Designing a nanobody against a bacterial ribonuclease P protein

The target is the protein component of ribonuclease P, the enzyme that trims the 5′ ends of precursor tRNAs, from an Oscillospiraceae bacterium. The binding site spans several beta strands and the helices and loops beside them, with aromatic, aliphatic and positively charged side chains on display.

Target sequence: MKRYISIKENKDFKRLYFRGKSFVDPCFVMYVAKGKKGKTRIGITAGKKIGCAVCRNRAKRLIRAAFSSLANRITPGYDFIFVARIRMLEKKSYTIAEGMEKHLRAAGVWCEIPSD

Starting nanobody (VHH): QVQLVESGGGLVQPGGSLRLSCAASGRGFSYLIINWVRQPPGKGLEWVSGISGLSGETTYADSVEGRFTIIRDNDKKMVYLQMTSLKTEDTAVYYCAKGPAELPLSYLKYEGQGTQVTVSS

Structure prediction before any mutation:
């Protein structure tokens, strides 16, 4: 089930923010850059503008659920950072996933045939 | 990697106008979120405005909304800040910076020397 690794180090977040390609959605900002061959890594940031800890945790859960639902369609070898935006709190994970797919396609990291 | 250099500052009277420029060099400019931040004399940095790369979505601090316009030209690799109705409180060093506007200023990267804007009679 798990098709990705969590990004944990601040240096990786900074690299994505400053050198990655950004794709802006109403609900999040997606950053993408090449990472280790054959691996998919994801980091999630929910800043204080999202609200309290409960709201920030919900935003992270929505992003994780959306990404997990698409993970078998993602070209391996890329790192992603998702920065939550407050509007996502009004949405379901499937709505987040629809926007996420659009940006993954635009970034050129989408596979039309899912991996096993 | 993209390098950013600010220019266009100067001395203007209250109510005046000025346009700041942020020139980019390097690859990937069209995918970067670019922000203007400023540092008033003796104070910390404050965020002014941001513009996304592909969608061109703009955002503004409450204190400048309606007076400042952020503009992006990906062909020329430029971001501008058109400032009108300037007030003495707009006096600051202005920097352009990379990074997400949704996060604290510590998440932004500043590479240039900034450009001084002075608004006084």
């Amino acid at each position: 089930m798990k098709r990705y690794i969590s990004i944990k180090e601040n240096k990786d977040f900074k690299r994505l923010y400053f050198r990655g390609k950004s794709f802006v959605d109403p609900c999040f900002v997606m950053y993408v850059a090449k990472g280790k061959k054959g691996k998919t890594r994801i980091g999630i940031t929910a800043g204080k503008k999202i609200g309290c800890a409960v709201c920030r945790n919900r935003a992270k859960r929505l992003i994780r659920a959306a990404f997990s639902s698409l993970a078998n369609r993602i070209t391996p070898g890329y790192d992603f950072i998702f920065v939550a935006r407050i509007r996502m709190l009004e949405k379901k994970s499937y709505t987040i996933a629809e926007g996420m797919e659009k940006h993954l396609r635009a970034a050129g990291v989408w596979c039309e045939i899912p991996s096993d | 990697q993209v390098q950013l250099v600010e220019s266009g500052g100067g001395l203007v009277q209250p109510g005046g106008s000025l346009r700041l420029s942020c020139a980019a060099s390097g690859r990937g400019f069209s995918y970067l979120i670019i922000n203007w931040v400023r540092q008033p004399p003796g104070k910390g940095l404050e965020w002014v405005s941001g513009i996304s790369g592909l969608s061109g979505e703009t955002t503004y601090a409450d204190s400048v909304e309606g007076r400042f316009t952020i503009i992006r030209d990906n062909d020329k690799k430029m971001v501008y800040l058109q400032m009108t109705s300037l007030k003495t409180e707009d006096t600051a060093v202005y920097y352009c910076a990379k990074g997400p506007a949704e996060l604290p200023l510590s998440y932004l990267k500043y590479e240039g020397q900034g450009t001084q804007v002075t608004v006084s009679s």

Residues are numbered sequentially along each chain, with no antibody numbering scheme. All structures and outcomes here are computed predictions, and none has been checked by experiment. Each design is made from, and compared with, the best one so far, called the parent sequence. Substitutions are always in the nanobody.

1. What do G28D and L54T do together? Predicted affinity is about the same, and the parent sequence stays. The nanobody's L54 rests against target F23, a contact that the smaller threonine gives up, while D28 just grazes target K21. The two effects may each be minor, or they may cancel.

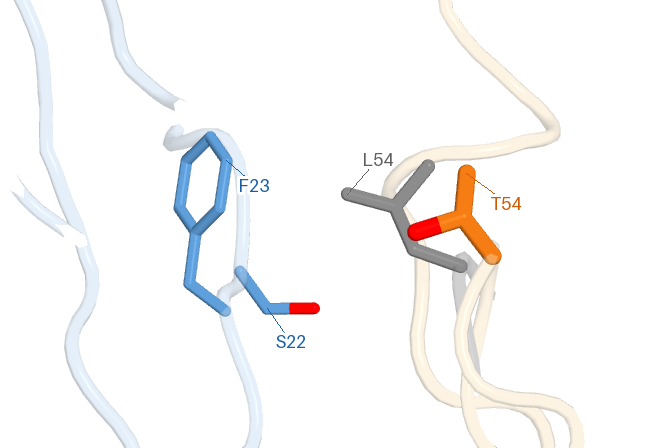
L54T beside target S22 and F23, with the old side chain in gray, the new one in orange and target residues in blue. Each close-up shows one of several predicted models, with close polar atoms joined by dashes; only those that persist from model to model count as bonds in the text.

2. How does I33T fare? It comes out far behind in the prediction. I33 lies against target S22, V24 and V29, and with threonine there the nanobody cannot be placed on the target with confidence. Threonine is smaller and more polar than isoleucine, so it is probably a poor partner for the greasy valines.

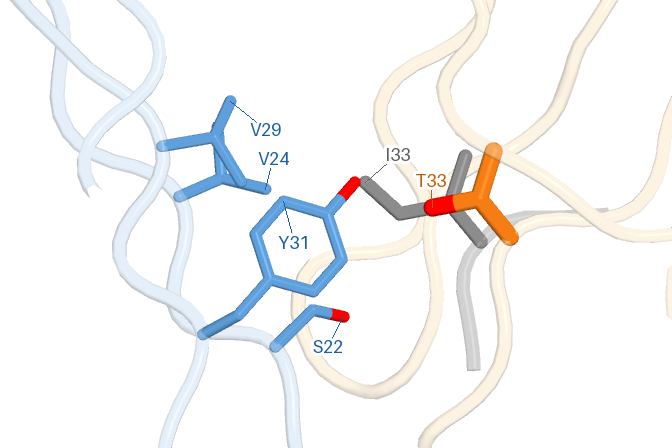
I33T with target S22, V24, V29 and Y31.

3. What happens with E102A, L103I and K109N? Predicted affinity is much lower. In the parent sequence, E102 forms a salt bridge with target R85, L103 nestles among target Y17, T45 and V83, and K109 leans on target F18. The substitutions remove both charges and shift the branch point at 103. No reliable bound structure emerges, and the blame cannot be assigned to any one change.

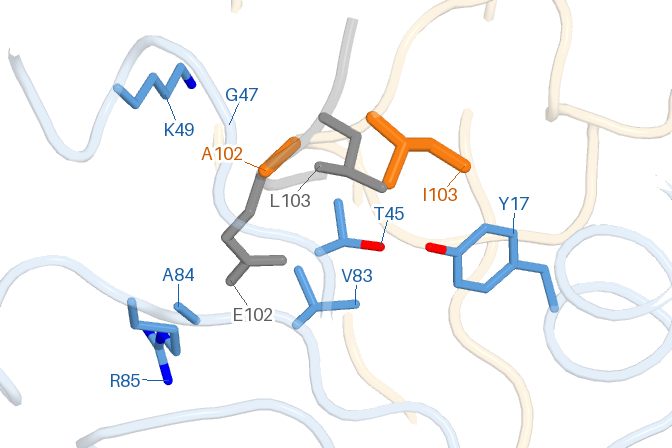
L103I and E102A, with target residues including Y17, T45, V83 and R85.

4. Does pairing Y31F with E102W change anything? Yes, predicted affinity is lower. F31 keeps the tyrosine's contacts with target K21 and F23 and its backbone hydrogen bonds to S22. W102 spreads over target V24, V29 and R85 but cannot form the salt bridge. Nanobody I33 also loses target V24, and A101 loses its backbone hydrogen bond to target K49. Position 102 looks the likelier cause, though it is not changed alone.

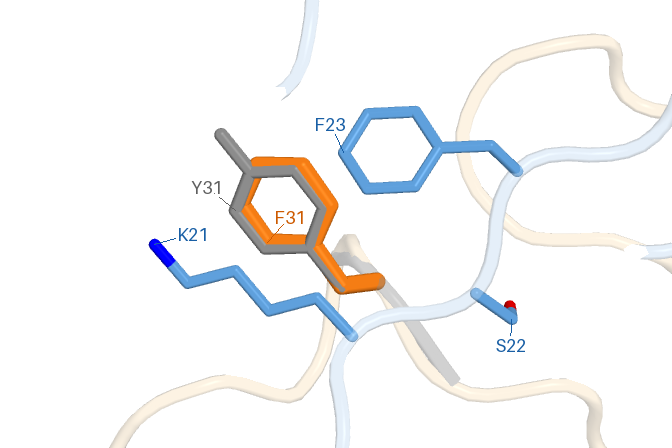
Y31F next to target K21, S22 and F23.

5. What about T58K, A101S and P104D? This design comes out ahead in the prediction and becomes the parent sequence. Positions 58 and 104 have no lasting target contact before or after, and the backbone hydrogen bond from 101 to target K49 fades to a glancing touch. Nanobody K98 now meets target F18, but I33, P100 and L103 each lose some packing. These contacts do not explain the gain.

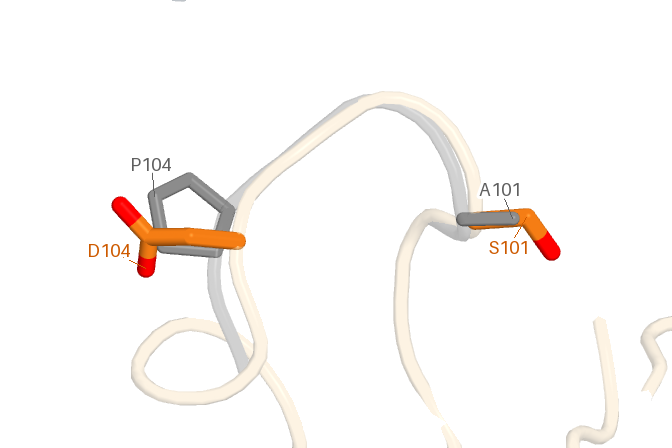
A101S and P104D, with no target residue near enough to be drawn.

6. Where do G28D and S30R lead? Predicted affinity is higher, and both are carried forward. D28 again only brushes target K21, position 30 makes no stable contact as serine or arginine, and nanobody P100 regains its contact with target Y31. The neutral result of design 1 makes it tempting to credit S30R, but G28D has a different partner and parent there, so the credit stays with the pair.

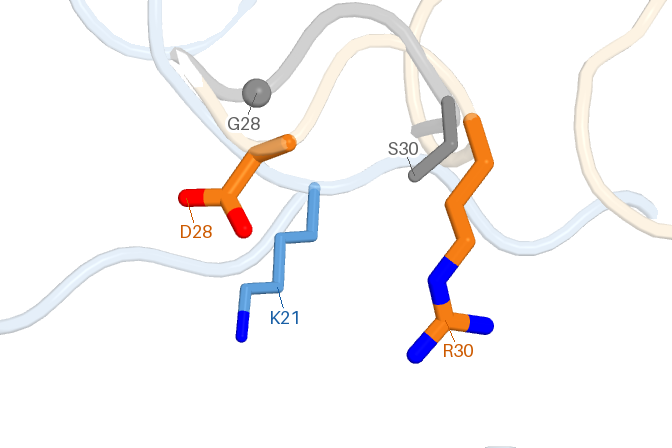
G28D and S30R with target K21.

7. How do Y31F, I33L and K109S compare with the parent sequence? They fall far behind in the prediction. F31 preserves the old contacts and S109 still reaches target F18, but L33 only skims target S22, V24 and V29. A hydrogen bond from nanobody Q1 to target R19 also disappears. Leucine is about as hydrophobic as isoleucine, so shape may matter at 33, although the other substitutions could contribute.

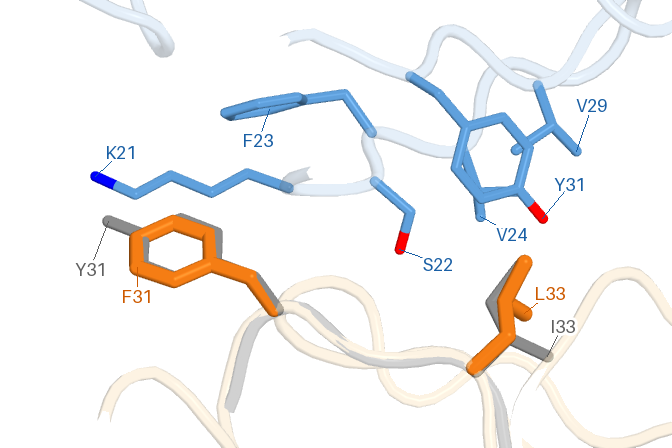
Nanobody Y31F and I33L, with target residues including S22, F23, V24 and V29.

8. What is the effect of S52L with K109G? The pair has much lower predicted affinity. L52 sits against target V24, as the serine does. Glycine at 109 has no side chain to lay over target F18, so that contact nearly vanishes, and Q1 again loses its bond to target R19. Lost packing, a more flexible backbone and extra bulk at 52 are all possible causes.

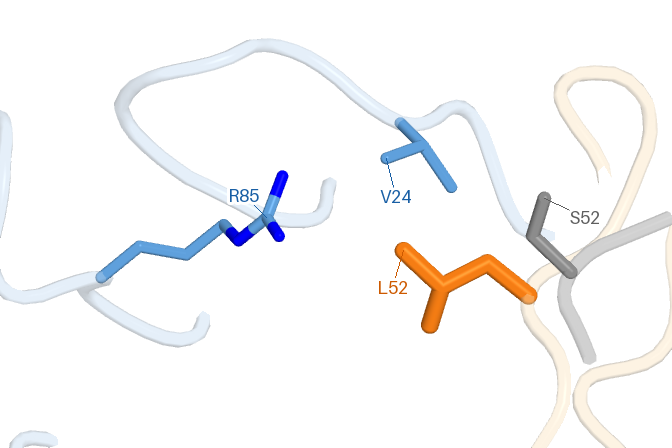
S52L near target V24 and R85.

9. How does the combination of K98W, P100V and Y107V do? It comes out behind in the prediction. W98 keeps the lysine's contact with target F18 and adds a hydrogen bond to its backbone. V100 touches target V83 as well as Y17 and Y31, and V107 still meets target Y17. The contacts offer no reason for the decline, which might instead come from losing proline's rigidity or accommodating a large ring at 98.

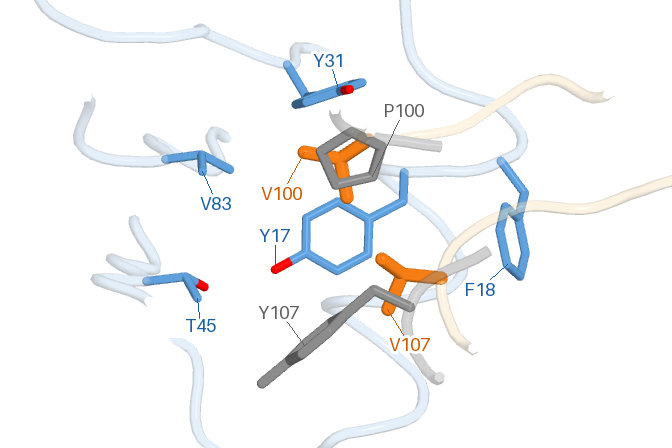
P100V and Y107V with target Y17, F18, Y31, T45 and V83.

10. What does Y107W do alone? The prediction is essentially level, so the substitution is not kept. Tyrosine contacts target Y17, while the larger tryptophan also covers target N10, F13 and K14. Meanwhile, nanobody L103 gains target Y17 and P100 loses target Y31. Here a wider footprint brings no net benefit.

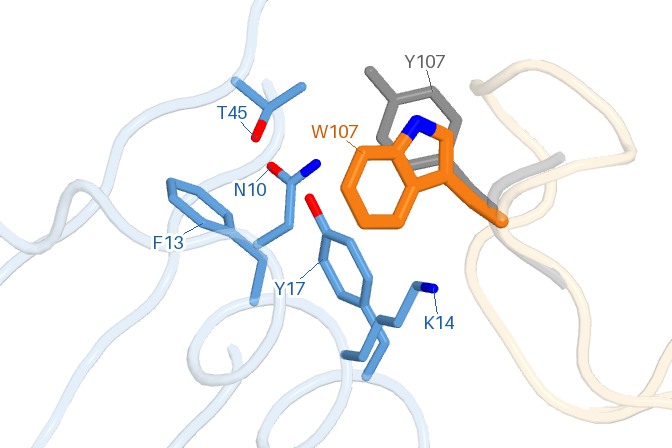
Y107W with target N10, F13, K14, Y17 and T45.

11. What follows from Y31M and L108F? Predicted affinity is lower. M31 retains the contacts with target K21 and F23 and the backbone bonds to S22, while position 108 only grazes target F18 with either side chain. The bond from Q1 to target R19 is lost. A flexible methionine may match F23 less well than a flat ring does, but this pair cannot establish that.

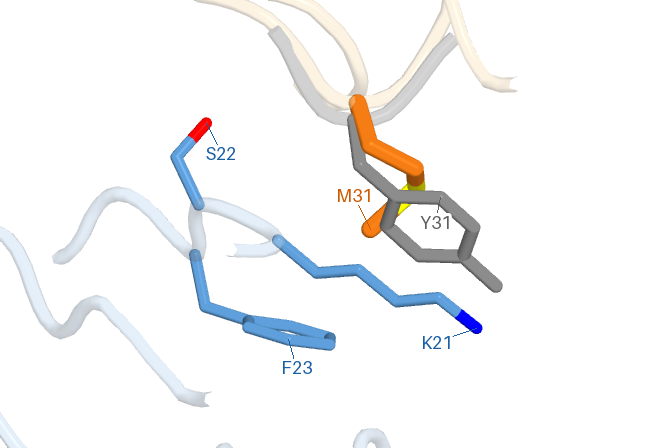
Y31M beside target K21, S22 and F23.

12. How does K109V fare by itself? It lands behind the parent sequence in the prediction. Valine still touches target F18, and nanobody E111 joins it there, but Q1 loses its bond to target R19 and S52 slips off target V24. Simply touching F18 is apparently not enough. Lysine's length or charge may help set how the whole nanobody sits.

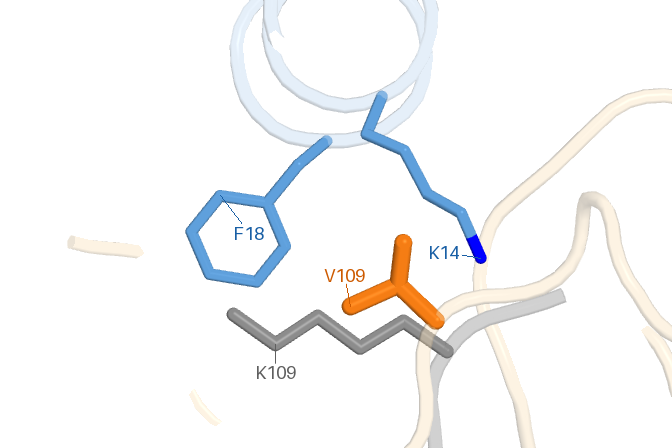
K109V with target K14 and F18.

13. And Y31H on its own? Predicted affinity is lower. Histidine keeps the backbone bonds to target S22 and the contact with K21, but no longer lies against F23. Nanobody P100 also parts from target Y31. Because the backbone pairing survives, the likely cost is the poorer packing of a smaller, more polar ring.

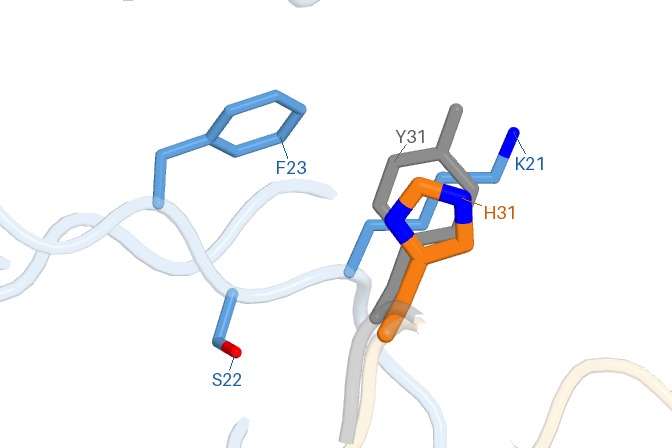
Y31H beside target K21, S22 and F23.

14. What does L105P bring? Predicted affinity is higher, and the proline joins the parent sequence. Neither residue at 105 holds a contact with the target. Nearby, though, nanobody L103 returns to target Y17 while Y107 leaves it. Proline restricts the backbone, so it may favor a loop shape that seats L103 well.

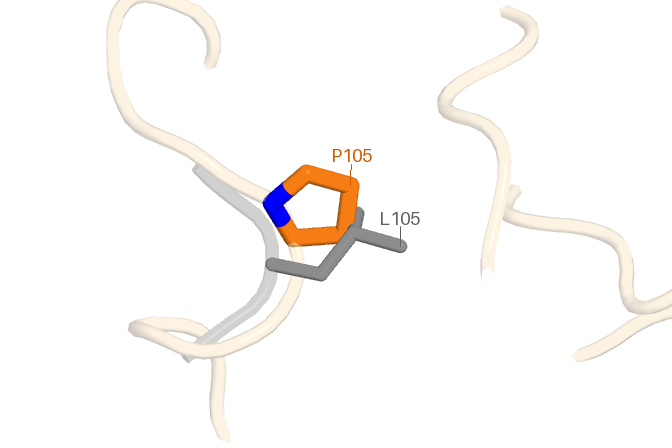
L105P, with no target residue close enough to show.

15. What happens when E102D accompanies L103W? The design comes out far behind in the prediction. The shorter aspartate leaves target R85 and forms a salt bridge with target K49, while W103 occupies the leucine's place among target Y17, T45 and V83. Two interactions present in the current parent vanish: P100 against target V83, and the S101 backbone bond to target K49. Shorter reach, greater bulk or both may displace the loop.

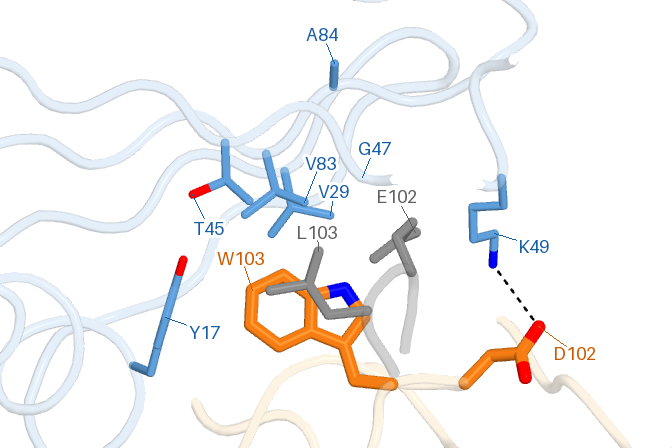
L103W and E102D, with target residues including Y17, T45, K49 and V83.

16. How do Y31W, G99M and P100W turn out? Predicted affinity is much lower. In the parent sequence, nanobody Y31 lies along target K21 to F23, G99 lightly touches target Y17 and Y31, and P100 fits against those tyrosines and V83. With all three enlarged, the prediction settles on no trustworthy binding arrangement. Crowding is a plausible reason, but there are no dependable new contacts to confirm it.

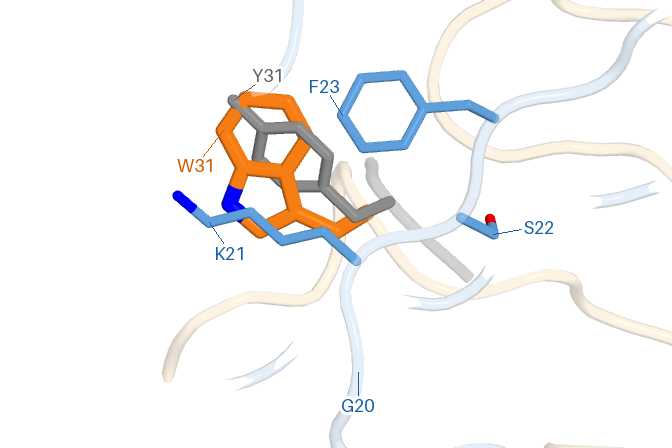
Y31W with target G20, K21, S22 and F23.

17. Does T59R make a difference? Predicted affinity is roughly unchanged, and the parent sequence stands. T59 has no persistent target contact, whereas arginine puts a positive charge near target R85. Nanobody E102 also gains a contact with target V83. Any repulsion between the arginines seems to be mild or offset.

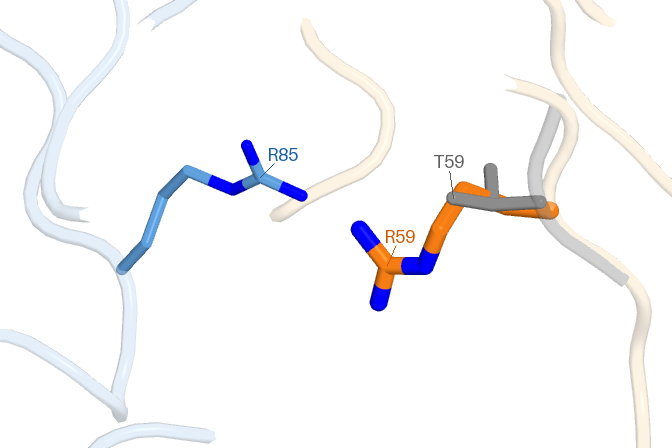
T59R near target R85.

The best sequence overall is design 14, which carries G28D, S30R, T58K, A101S, P104D and L105P. It comes out far ahead of the starting nanobody in the prediction, and its interface is modelled with confidence.

Final sequence: QVQLVESGGGLVQPGGSLRLSCAASGRDFRYLIINWVRQPPGKGLEWVSGISGLSGEKTYADSVEGRFTIIRDNDKKMVYLQMTSLKTEDTAVYYCAKGPSELDPSYLKYEGQGTQVTVSS

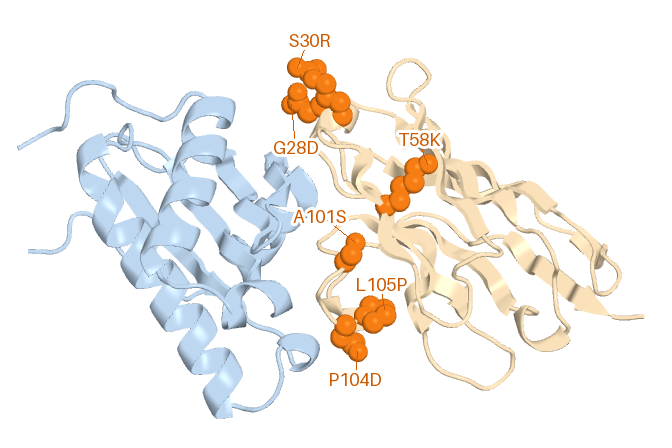
The whole final complex, with the target in pale blue, the nanobody in pale orange and the side chains that differ from the start as orange spheres.

So what does this target want from a binder? Along the target strand from K21 to V24, the predictions favor backbone hydrogen bonds to S22 flanked by close-fitting side chains. Nanobody Y31 supplies those bonds and an aromatic ring against target F23, while I33 offers a branched hydrophobic surface to target S22 and V24. Every design that replaces either falls behind, and Y31H and I33T each do so alone. Nanobody S52 and L54 complete this patch, with 54 appearing more tolerant.

In the nanobody's long third binding loop, the predictions favor a compact P100 against target Y17, Y31 and V83, and a medium-sized hydrophobic L103 among target Y17, T45 and V83. The backbone at 101 bonds to target K49, and glutamates at 57 and 102 pair with target R85. At the target's helix, nanobody K109 rests on F18 and Q1 bonds to R19. Lysine is preferred to valine at 109 in a direct comparison, while the evidence for 100, 102 and 103 comes only from combined substitutions.

The predictions argue against making position 33 polar, shortening 109, breaking the salt bridge between 102 and target R85, or loading positions 98 to 103 with bulky residues. Extra contacts are no guarantee of improvement. What they favor is keeping the central side chains and varying positions around them that have little direct contact, as with the proline at 105, which may help by shaping the loop.